The target is a MoaD/ThiS family protein from a Deltaproteobacteria bacterium.

Target sequence: MTVKAVLSALQFRKVLPHTERTLEISLPDNSTVKYVVQKLSEKVGIDIEELLKSKKVVIILKNRVLQYEEEADHKLSEGESLIFINPLIGG

Starting minibinder sequence: QNSQEKEAAILLFYNLLQEMNEKEKEKIKKAIFDLAKKKISPKEIDKFFEDAHKKGKFKELVKYLSKALDGKSDKDIKEFGKILQKILEERNQ

The two are predicted to dock like this:
Amino acid sequence: MTVKAVLSALQFRKVLPHTERTLEISLPDNSTVKYVVQKLSEKVGIDIEELLKSKKVVIILKNRVLQYEEEADHKLSEGESLIFINPLIGG
Amino acid sequence: QNSQEKEAAILLFYNLLQEMNEKEKEKIKKAIFDLAKKKISPKEIDKFFEDAHKKGKFKELVKYLSKALDGKSDKDIKEFGKILQKILEERNQ
């Protein structure tokens, strides 16, 4: 299966050129969000899981903010996009 | 209220505002105009973007969008969010 990762949070923008911020990833069927996060981290050399757990970065999936601590085992579907962005600062 | 899809659209919008170019700005304005179904004039939308740019008041533009999303259907909010997501994906090509 193939999914798209869009690495638009500041932590990616400061170290990756524009051409490397959207990635297509081939995965085994039934791959989880956690598995994709691990593979992305290896590919870009950034501990993305730490950014998610510390809430410096959030994932948008299917037009909603994914609650990573509760949904890391969520199974992905073919052609889905994971958007990695910064949350709003302060409220 | 449809808080999950609204939250996602607001976050996408906020992140786009941090780095948008003129082509992206025009696409976003069109998406807002279409979402508002003629309740907001293009001139009003232009003024909000101009004020945000000149005065650094991007949070005010986000608040405006949040109000504009109130009362919109889940389908309309999801479609708006998908448009913003596509703009963000195209930025990185």

Every structure and binding verdict here comes from computation, not measurement.

The first variant, p.Lys63Ser, shortens a lysine on binder helix 4 that has no stable contact with the target. Of the two, the parent sequence and the variant, neither is predicted to bind better, so the parent stays. Serine makes no stable contact either, and although binder Leu12 loses its packing against target Ile60, there is no evident cost.

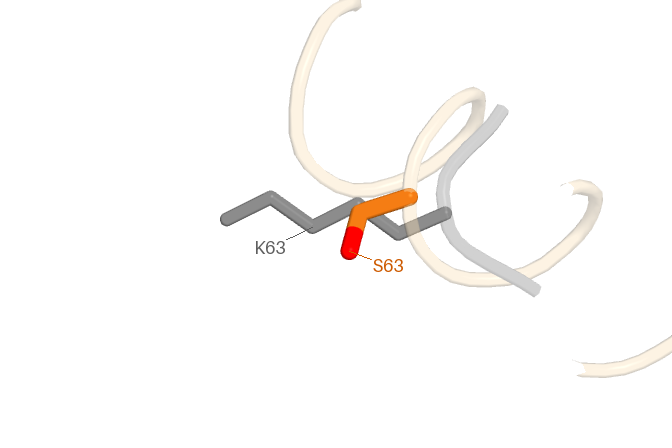
Close-up of p.Lys63Ser, with the old side chain gray and the new one orange; target residues, otherwise blue, are too distant to be drawn. The close-ups each come from a single predicted structure, whose polar contacts are dashed; the discussion ignores those that don't recur across predictions.

The change p.Glu5Asn replaces a helix 1 glutamate that just grazes target Asn63. The predicted verdict is neutral, and the change is not kept. Asparagine grazes the same residue, which suggests that the negative charge matters little here.

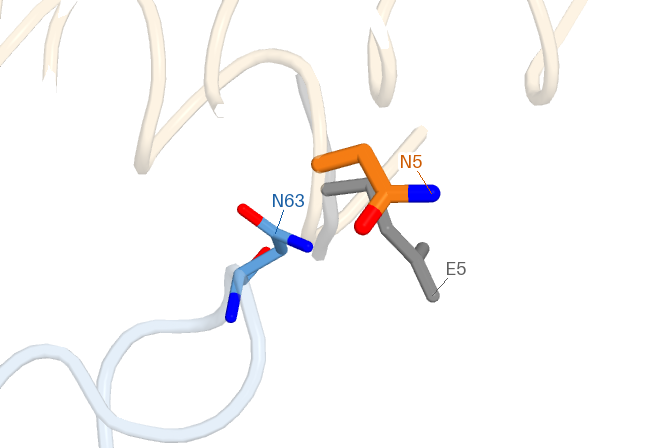
The p.Glu5Asn change beside target Asn63.

Further along helix 1, p.Glu19Asp shortens an acid that forms a salt bridge with target Arg13. Predicted affinity rises above that of the parent sequence, and Asp19 is carried forward. In this model the aspartate only brushes Arg13, binder Asn92 gains a backbone hydrogen bond to target Thr22, and binder Leu12 comes off target Ile60. These contacts do not clearly explain the gain.

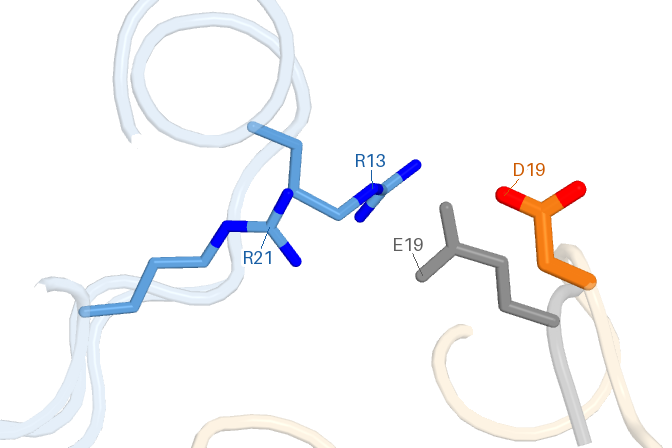
The p.Glu19Asp change with target Arg13 and Arg21.

The variant p.Glu5Tyr/p.Leu11Tyr/p.Lys25Val alters the glutamate near target Asn63, a helix 1 leucine resting against target Pro87 and Leu88, and a helix 2 lysine with no regular target partner. Relative to the parent sequence, predicted affinity decreases sharply, and all three changes are dropped. The binder cannot be placed reliably on the target, so there are no new contacts to interpret.

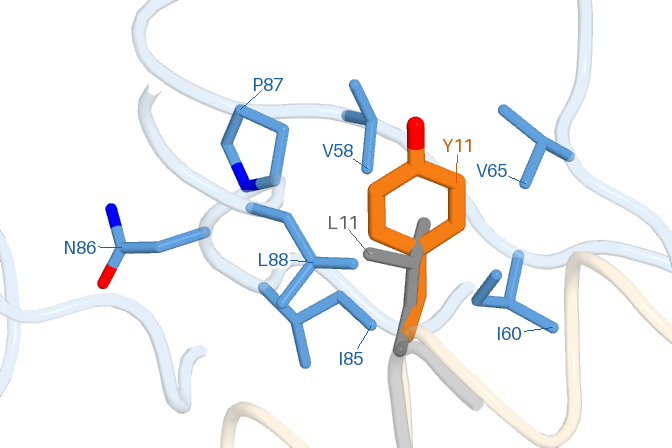
The p.Leu11Tyr change, overlaid on the parent's pose, with target Val58, Ile60, Val65, Ile85, Asn86, Pro87 and Leu88.

On its own, p.Leu11Tyr puts an aromatic ring where leucine meets target Pro87 and Leu88. The parent sequence is the better predicted binder and is retained. Tyrosine keeps both contacts and also reaches target Val58 and Val65, but its bulk and polar hydroxyl may fit this hydrophobic patch poorly. The loss is smaller than with the triple change, so Tyr11 probably explains only part of that result.

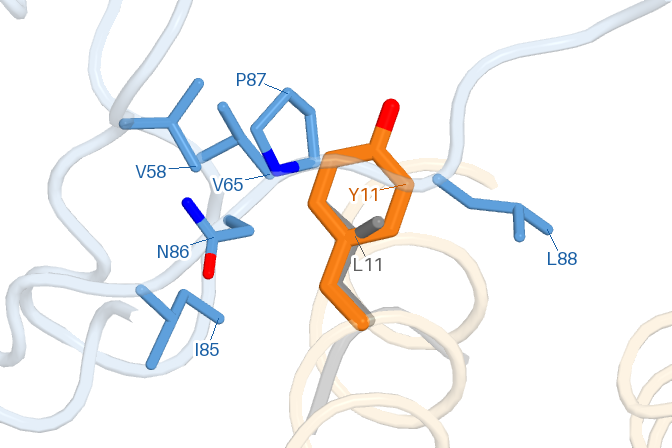
The p.Leu11Tyr change among target Val58, Val65, Ile85, Asn86, Pro87 and Leu88.

On helix 3, p.Asp51Asn neutralizes an aspartate that makes no lasting contact with the target. The computed verdict is neutral, and Asp51 stays. The asparagine is equally uninvolved, presumably because it lies too far from the interface.

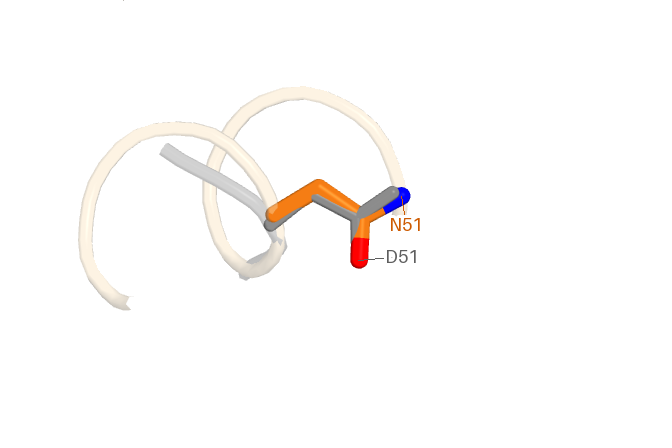
The p.Asp51Asn change, with no target residue near enough to draw.

In p.Glu5Tyr/p.Lys67Arg/p.Gly81Ser, the helix 1 glutamate and helix 5 glycine being replaced both skim target Asn63, while the helix 4 lysine has no stable target contact. Modeled affinity rises above that of the parent sequence, and all three changes are carried forward. Tyr5 now packs against target Asn63, binder Ser81 still only skims it, and Arg67 remains out of contact. Elsewhere, binder Gln85 gains a hydrogen bond to target Asn63, binder Leu12 returns to target Ile60, and binder Asn92 bonds to target Thr22 through its side chain instead of its backbone. Better coverage of the target's Asn63 loop is a plausible reason, though no single change can be credited.

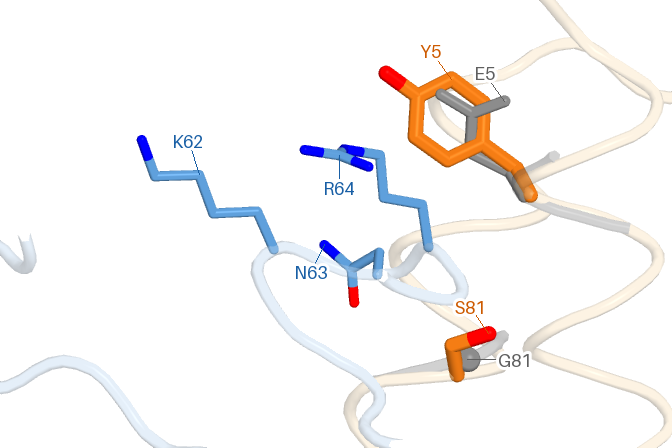
The p.Glu5Tyr/p.Gly81Ser changes with target Lys62, Asn63 and Arg64.

The change p.Glu7Gln removes the charge from a helix 1 residue lying against target Val65. Predicted affinity is maintained, and the parent sequence stands. Glutamine holds no consistent contact with the target, suggesting that the original packing contributes little.

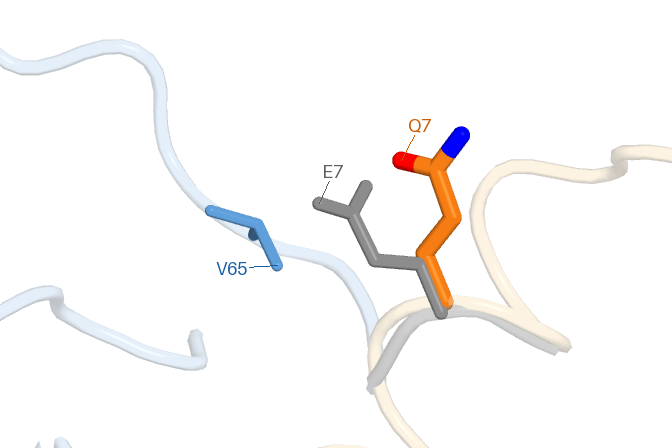
The p.Glu7Gln change beside target Val65.

At the same position, p.Glu7Val offers target Val65 a hydrophobic neighbor in place of glutamate. Neither sequence is predicted to bind better, so Glu7 stays. The new valine scarcely reaches Val65 and may be too short to benefit from the matching chemistry.

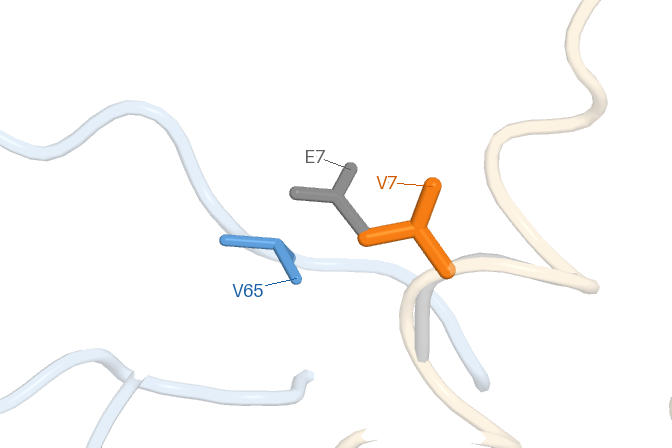
The p.Glu7Val change beside target Val65.

On helix 5, p.Gln85Glu puts a charge on a residue that hydrogen-bonds to target Asn63 and leans on target Ile83. The predicted verdict is neutral, and glutamine is retained. Glutamate preserves both interactions, although binder Leu12 slips off target Ile60. Length and the ability to accept a hydrogen bond seem to matter more here than charge.

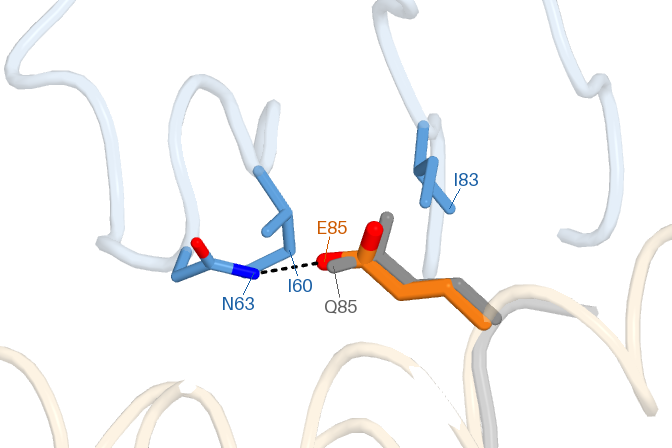
The p.Gln85Glu change with target Ile60, Asn63 and Ile83.

One turn along, p.Glu89Val replaces a glutamate that forms a salt bridge with target Lys4 and packs against target Val6. Computed affinity stays about level with the parent sequence, which is kept. Valine retains the Val6 contact and gives up the salt bridge. Either that ion pair is worth little, or hydrophobic packing makes up for it.

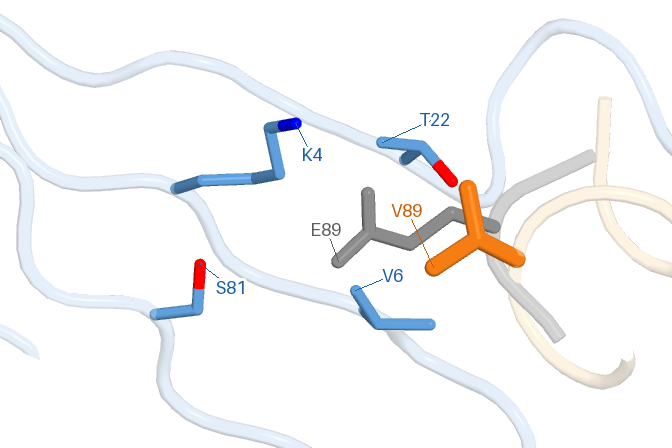
The p.Glu89Val change with target Lys4, Val6, Thr22 and Ser81.

The change p.Ile10Val trims a helix 1 side chain that makes only glancing contact with target Leu88. Predicted affinity is maintained, and Ile10 stays. Valine touches the same residue just as lightly, so the missing methyl group probably does little for binding.

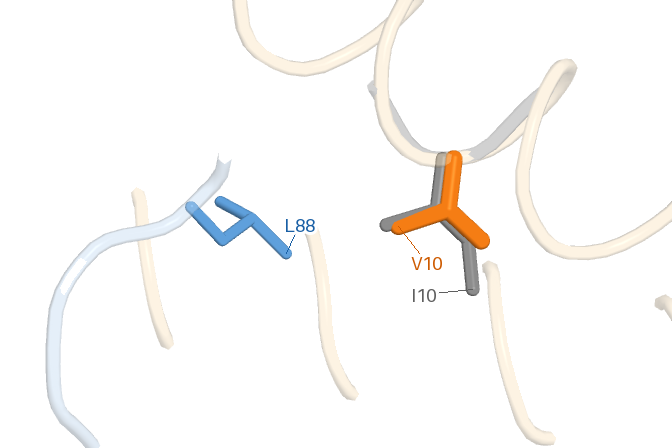
The p.Ile10Val change near target Leu88.

The variant p.Tyr14Phe/p.Lys59Tyr/p.Ser81Asp spans three helices. In the parent sequence, binder Tyr14 rests on target Leu88, binder Lys59 grazes target Gly91, and binder Ser81 grazes target Asn63. Of the two sequences, the parent is the better predicted binder and remains in place. Phe14 still meets target Leu88, Tyr59 brushes target Ile89, and Asp81 packs against target Asn63. Binder Asn92 switches to backbone bonding with target Thr22, which binder Gln93 now also touches. Losing the tyrosine hydroxyl or partly burying the new acid could be costly, but the contacts do not single out a cause.

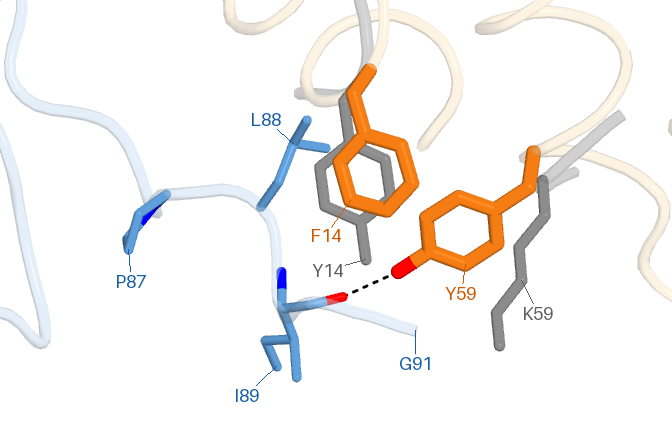
The p.Tyr14Phe/p.Lys59Tyr changes with target Pro87, Leu88, Ile89 and Gly91.

All of p.Glu7Pro/p.Ala8Glu/p.Asn15Asp falls on helix 1, where Glu7 meets target Val65, Ala8 sits against target Ile60 and Arg64, and Asn15 touches target Ile85 while hydrogen-bonding to the backbone of target Asn86. The predicted verdict is strongly unfavorable, and the variant is discarded. Pro7 has no stable target contact, and Glu8 lies against target Ile60 and Asn63. Asp15 keeps its packing but trades the backbone bond for a hydrogen bond to target Ser8 and a salt bridge with target Arg13. Binder Gln85 loses its bond to target Asn63, and binder Asn92 rearranges its contacts. A proline within a helix, a charge against an isoleucine and the lost hydrogen bonds are all plausible costs, and they cannot be separated here.

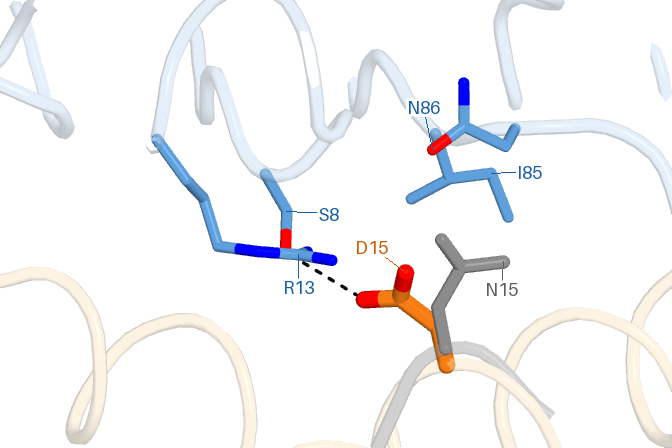
The p.Asn15Asp change with target Ser8, Arg13, Ile85 and Asn86.

The variant p.Gln4Tyr/p.Ala8Met/p.Asn92Trp enlarges three interface residues. On helix 1, Gln4 touches target Arg64 and Ala8 touches target Ile60 and Arg64; on helix 5, Asn92 lies against target Arg21 and hydrogen-bonds to target Thr22. Modeled affinity sinks far below that of the parent sequence, and none of the changes is kept. No trustworthy arrangement of the complex emerges. Crowding is a reasonable guess, but it cannot be pinned on one position.

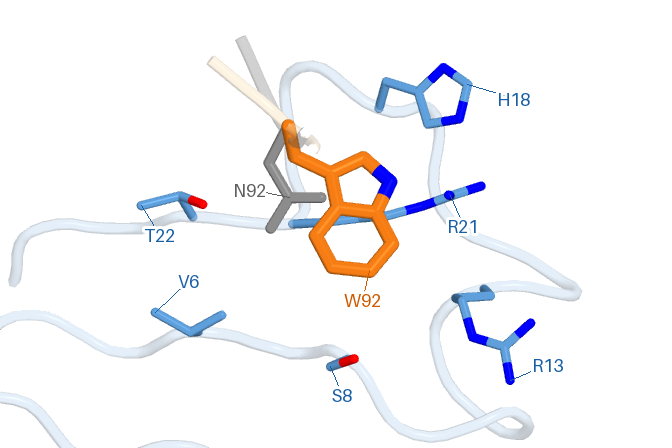
The p.Asn92Trp change with target Val6, Ser8, Arg13, His18, Arg21 and Thr22.

With p.Glu89Gln, an amide replaces the acid that pairs with target Lys4 and touches target Val6. Relative to the parent sequence, predicted affinity increases, and Gln89 is carried forward. Glutamine packs against both residues without a salt bridge. Nearby, binder Asn92 exchanges its hydrogen bond to target Thr22 for bonds to target Ser8 and Arg21 and settles against Ser8, while binder Leu12 leaves target Ile60. Since valine also removes the charge but brings no gain, the benefit may come from a neutral side chain long enough to lie along target Lys4.

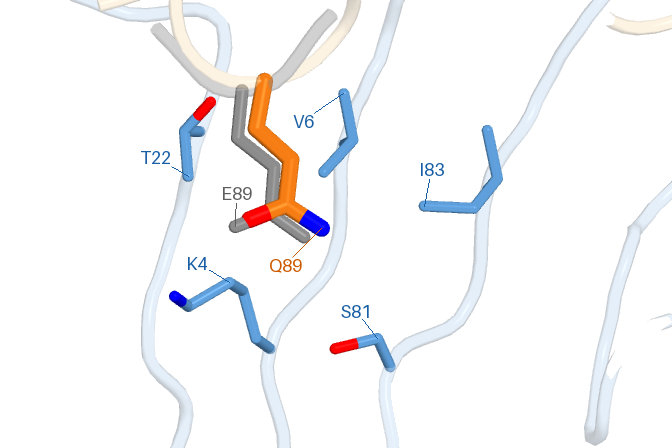
The p.Glu89Gln change with target Lys4, Val6, Thr22, Ser81 and Ile83.

Back on helix 1, p.Tyr14Trp enlarges the ring resting on target Leu88. The better predicted binder is the parent sequence, so Tyr14 stays. Tryptophan keeps that contact, but binder Asn92 loses its hold on target Ser8 and its hydrogen bond to target Arg21, reverting to target Thr22. The larger ring may shift how the whole binder sits, though the local contacts do not explain the loss.

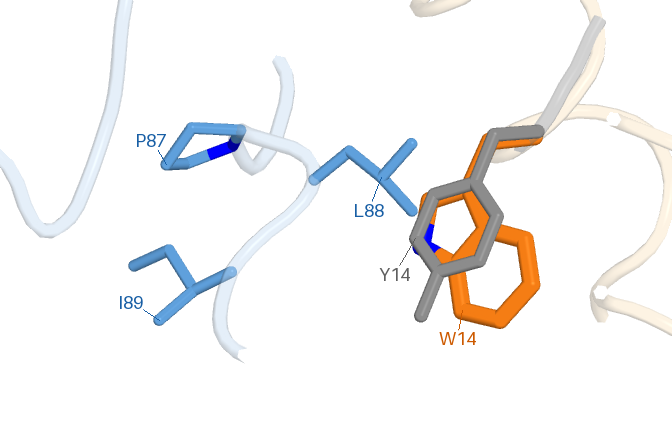
The p.Tyr14Trp change with target Pro87, Leu88 and Ile89.

The variant p.Glu7Tyr/p.Leu88Tyr/p.Gln89Lys replaces the glutamate on target Val65, a helix 5 leucine on target Ser8, and the glutamine on target Lys4 and Val6. The computed verdict is unfavorable, and the parent sequence is retained. Tyr7 keeps its partner and Tyr88 spreads across target Val6, Ser8, Ile83 and Ile85, but Lys89 only skims target Lys4, Val6 and Ser81. Binder Leu12 and Asp19 gain packing, while binder Asn92 loses its contacts with target Ser8 and its bond to target Arg21. Repulsion between the two lysines, or displacement of Asn92 by Tyr88, may outweigh the added packing.

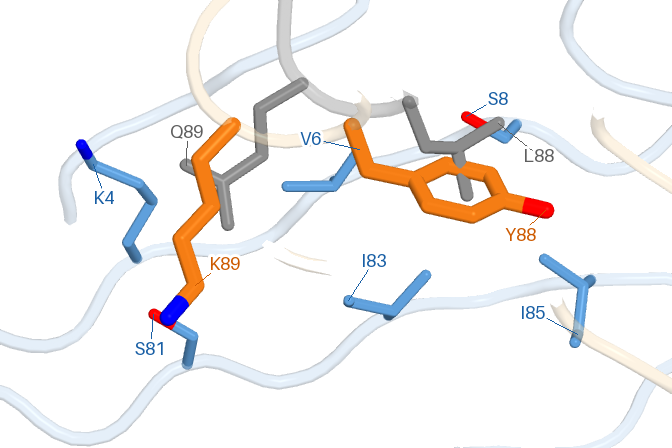
The p.Leu88Tyr/p.Gln89Lys changes with target Lys4, Val6, Ser8, Ser81, Ile83 and Ile85.

The change p.Lys78Gln neutralizes a helix 5 lysine lying against target Asn63. Predicted affinity stays about level with the parent sequence, and Lys78 is kept. Glutamine preserves the packing and adds a hydrogen bond to Asn63, which may do little more than replace bonds to water.

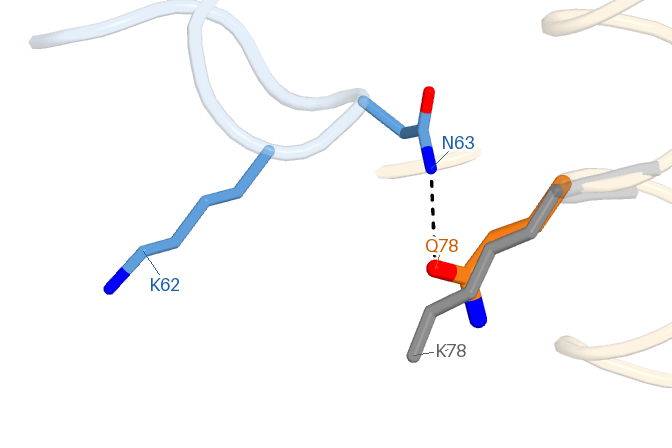
The p.Lys78Gln change with target Lys62 and Asn63.

The best design overall is p.Glu5Tyr/p.Glu19Asp/p.Lys67Arg/p.Gly81Ser/p.Glu89Gln. It is predicted to bind far better than the starting design, and its interface is modeled with confidence.

Final sequence: QNSQYKEAAILLFYNLLQDMNEKEKEKIKKAIFDLAKKKISPKEIDKFFEDAHKKGKFKELVKYLSRALDGKSDKDIKEFSKILQKILQERNQ

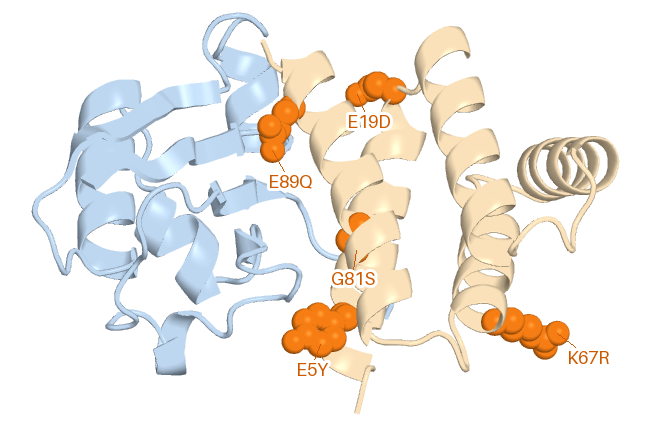
The final complex, with the target pale blue, the binder pale orange and the side chains that differ from the start shown as orange spheres.

The predictions favor a binder that meets this target with two helices. On helix 1, they favor a small Ala8 against target Ile60 and Arg64, an aliphatic Leu11 against target Pro87 and Leu88, Tyr14 on that same leucine, and Asn15 bonding to the backbone of target Asn86. The shorter acid is preferred at binder position 19, and it does form a salt bridge with target Arg13 in the final model. Binder Tyr5 covers target Asn63 and Arg64, although its benefit is seen only alongside other changes.

On helix 5, the models favor polar side chains of suitable reach. Position 85 takes glutamine or glutamate to span target Asn63 and Ile83, position 89 does best with glutamine over target Lys4 and Val6, and Asn92 hydrogen-bonds to target Ser8, Arg21 and Thr22. Just beyond it, the backbone of binder Gln93 bonds to target His18.

The predictions argue against tyrosine at binder position 11 and tryptophan at 14. With less certainty, because the changes come in groups, they also disfavor proline in helix 1, a large or charged residue at 8, an acid at 15 or 81, bulky rings at 88 or 92, and a lysine facing target Lys4. Extra contacts alone do not raise predicted affinity; the models favor side chains sized to the hydrophobic patch, with amides along its polar edge.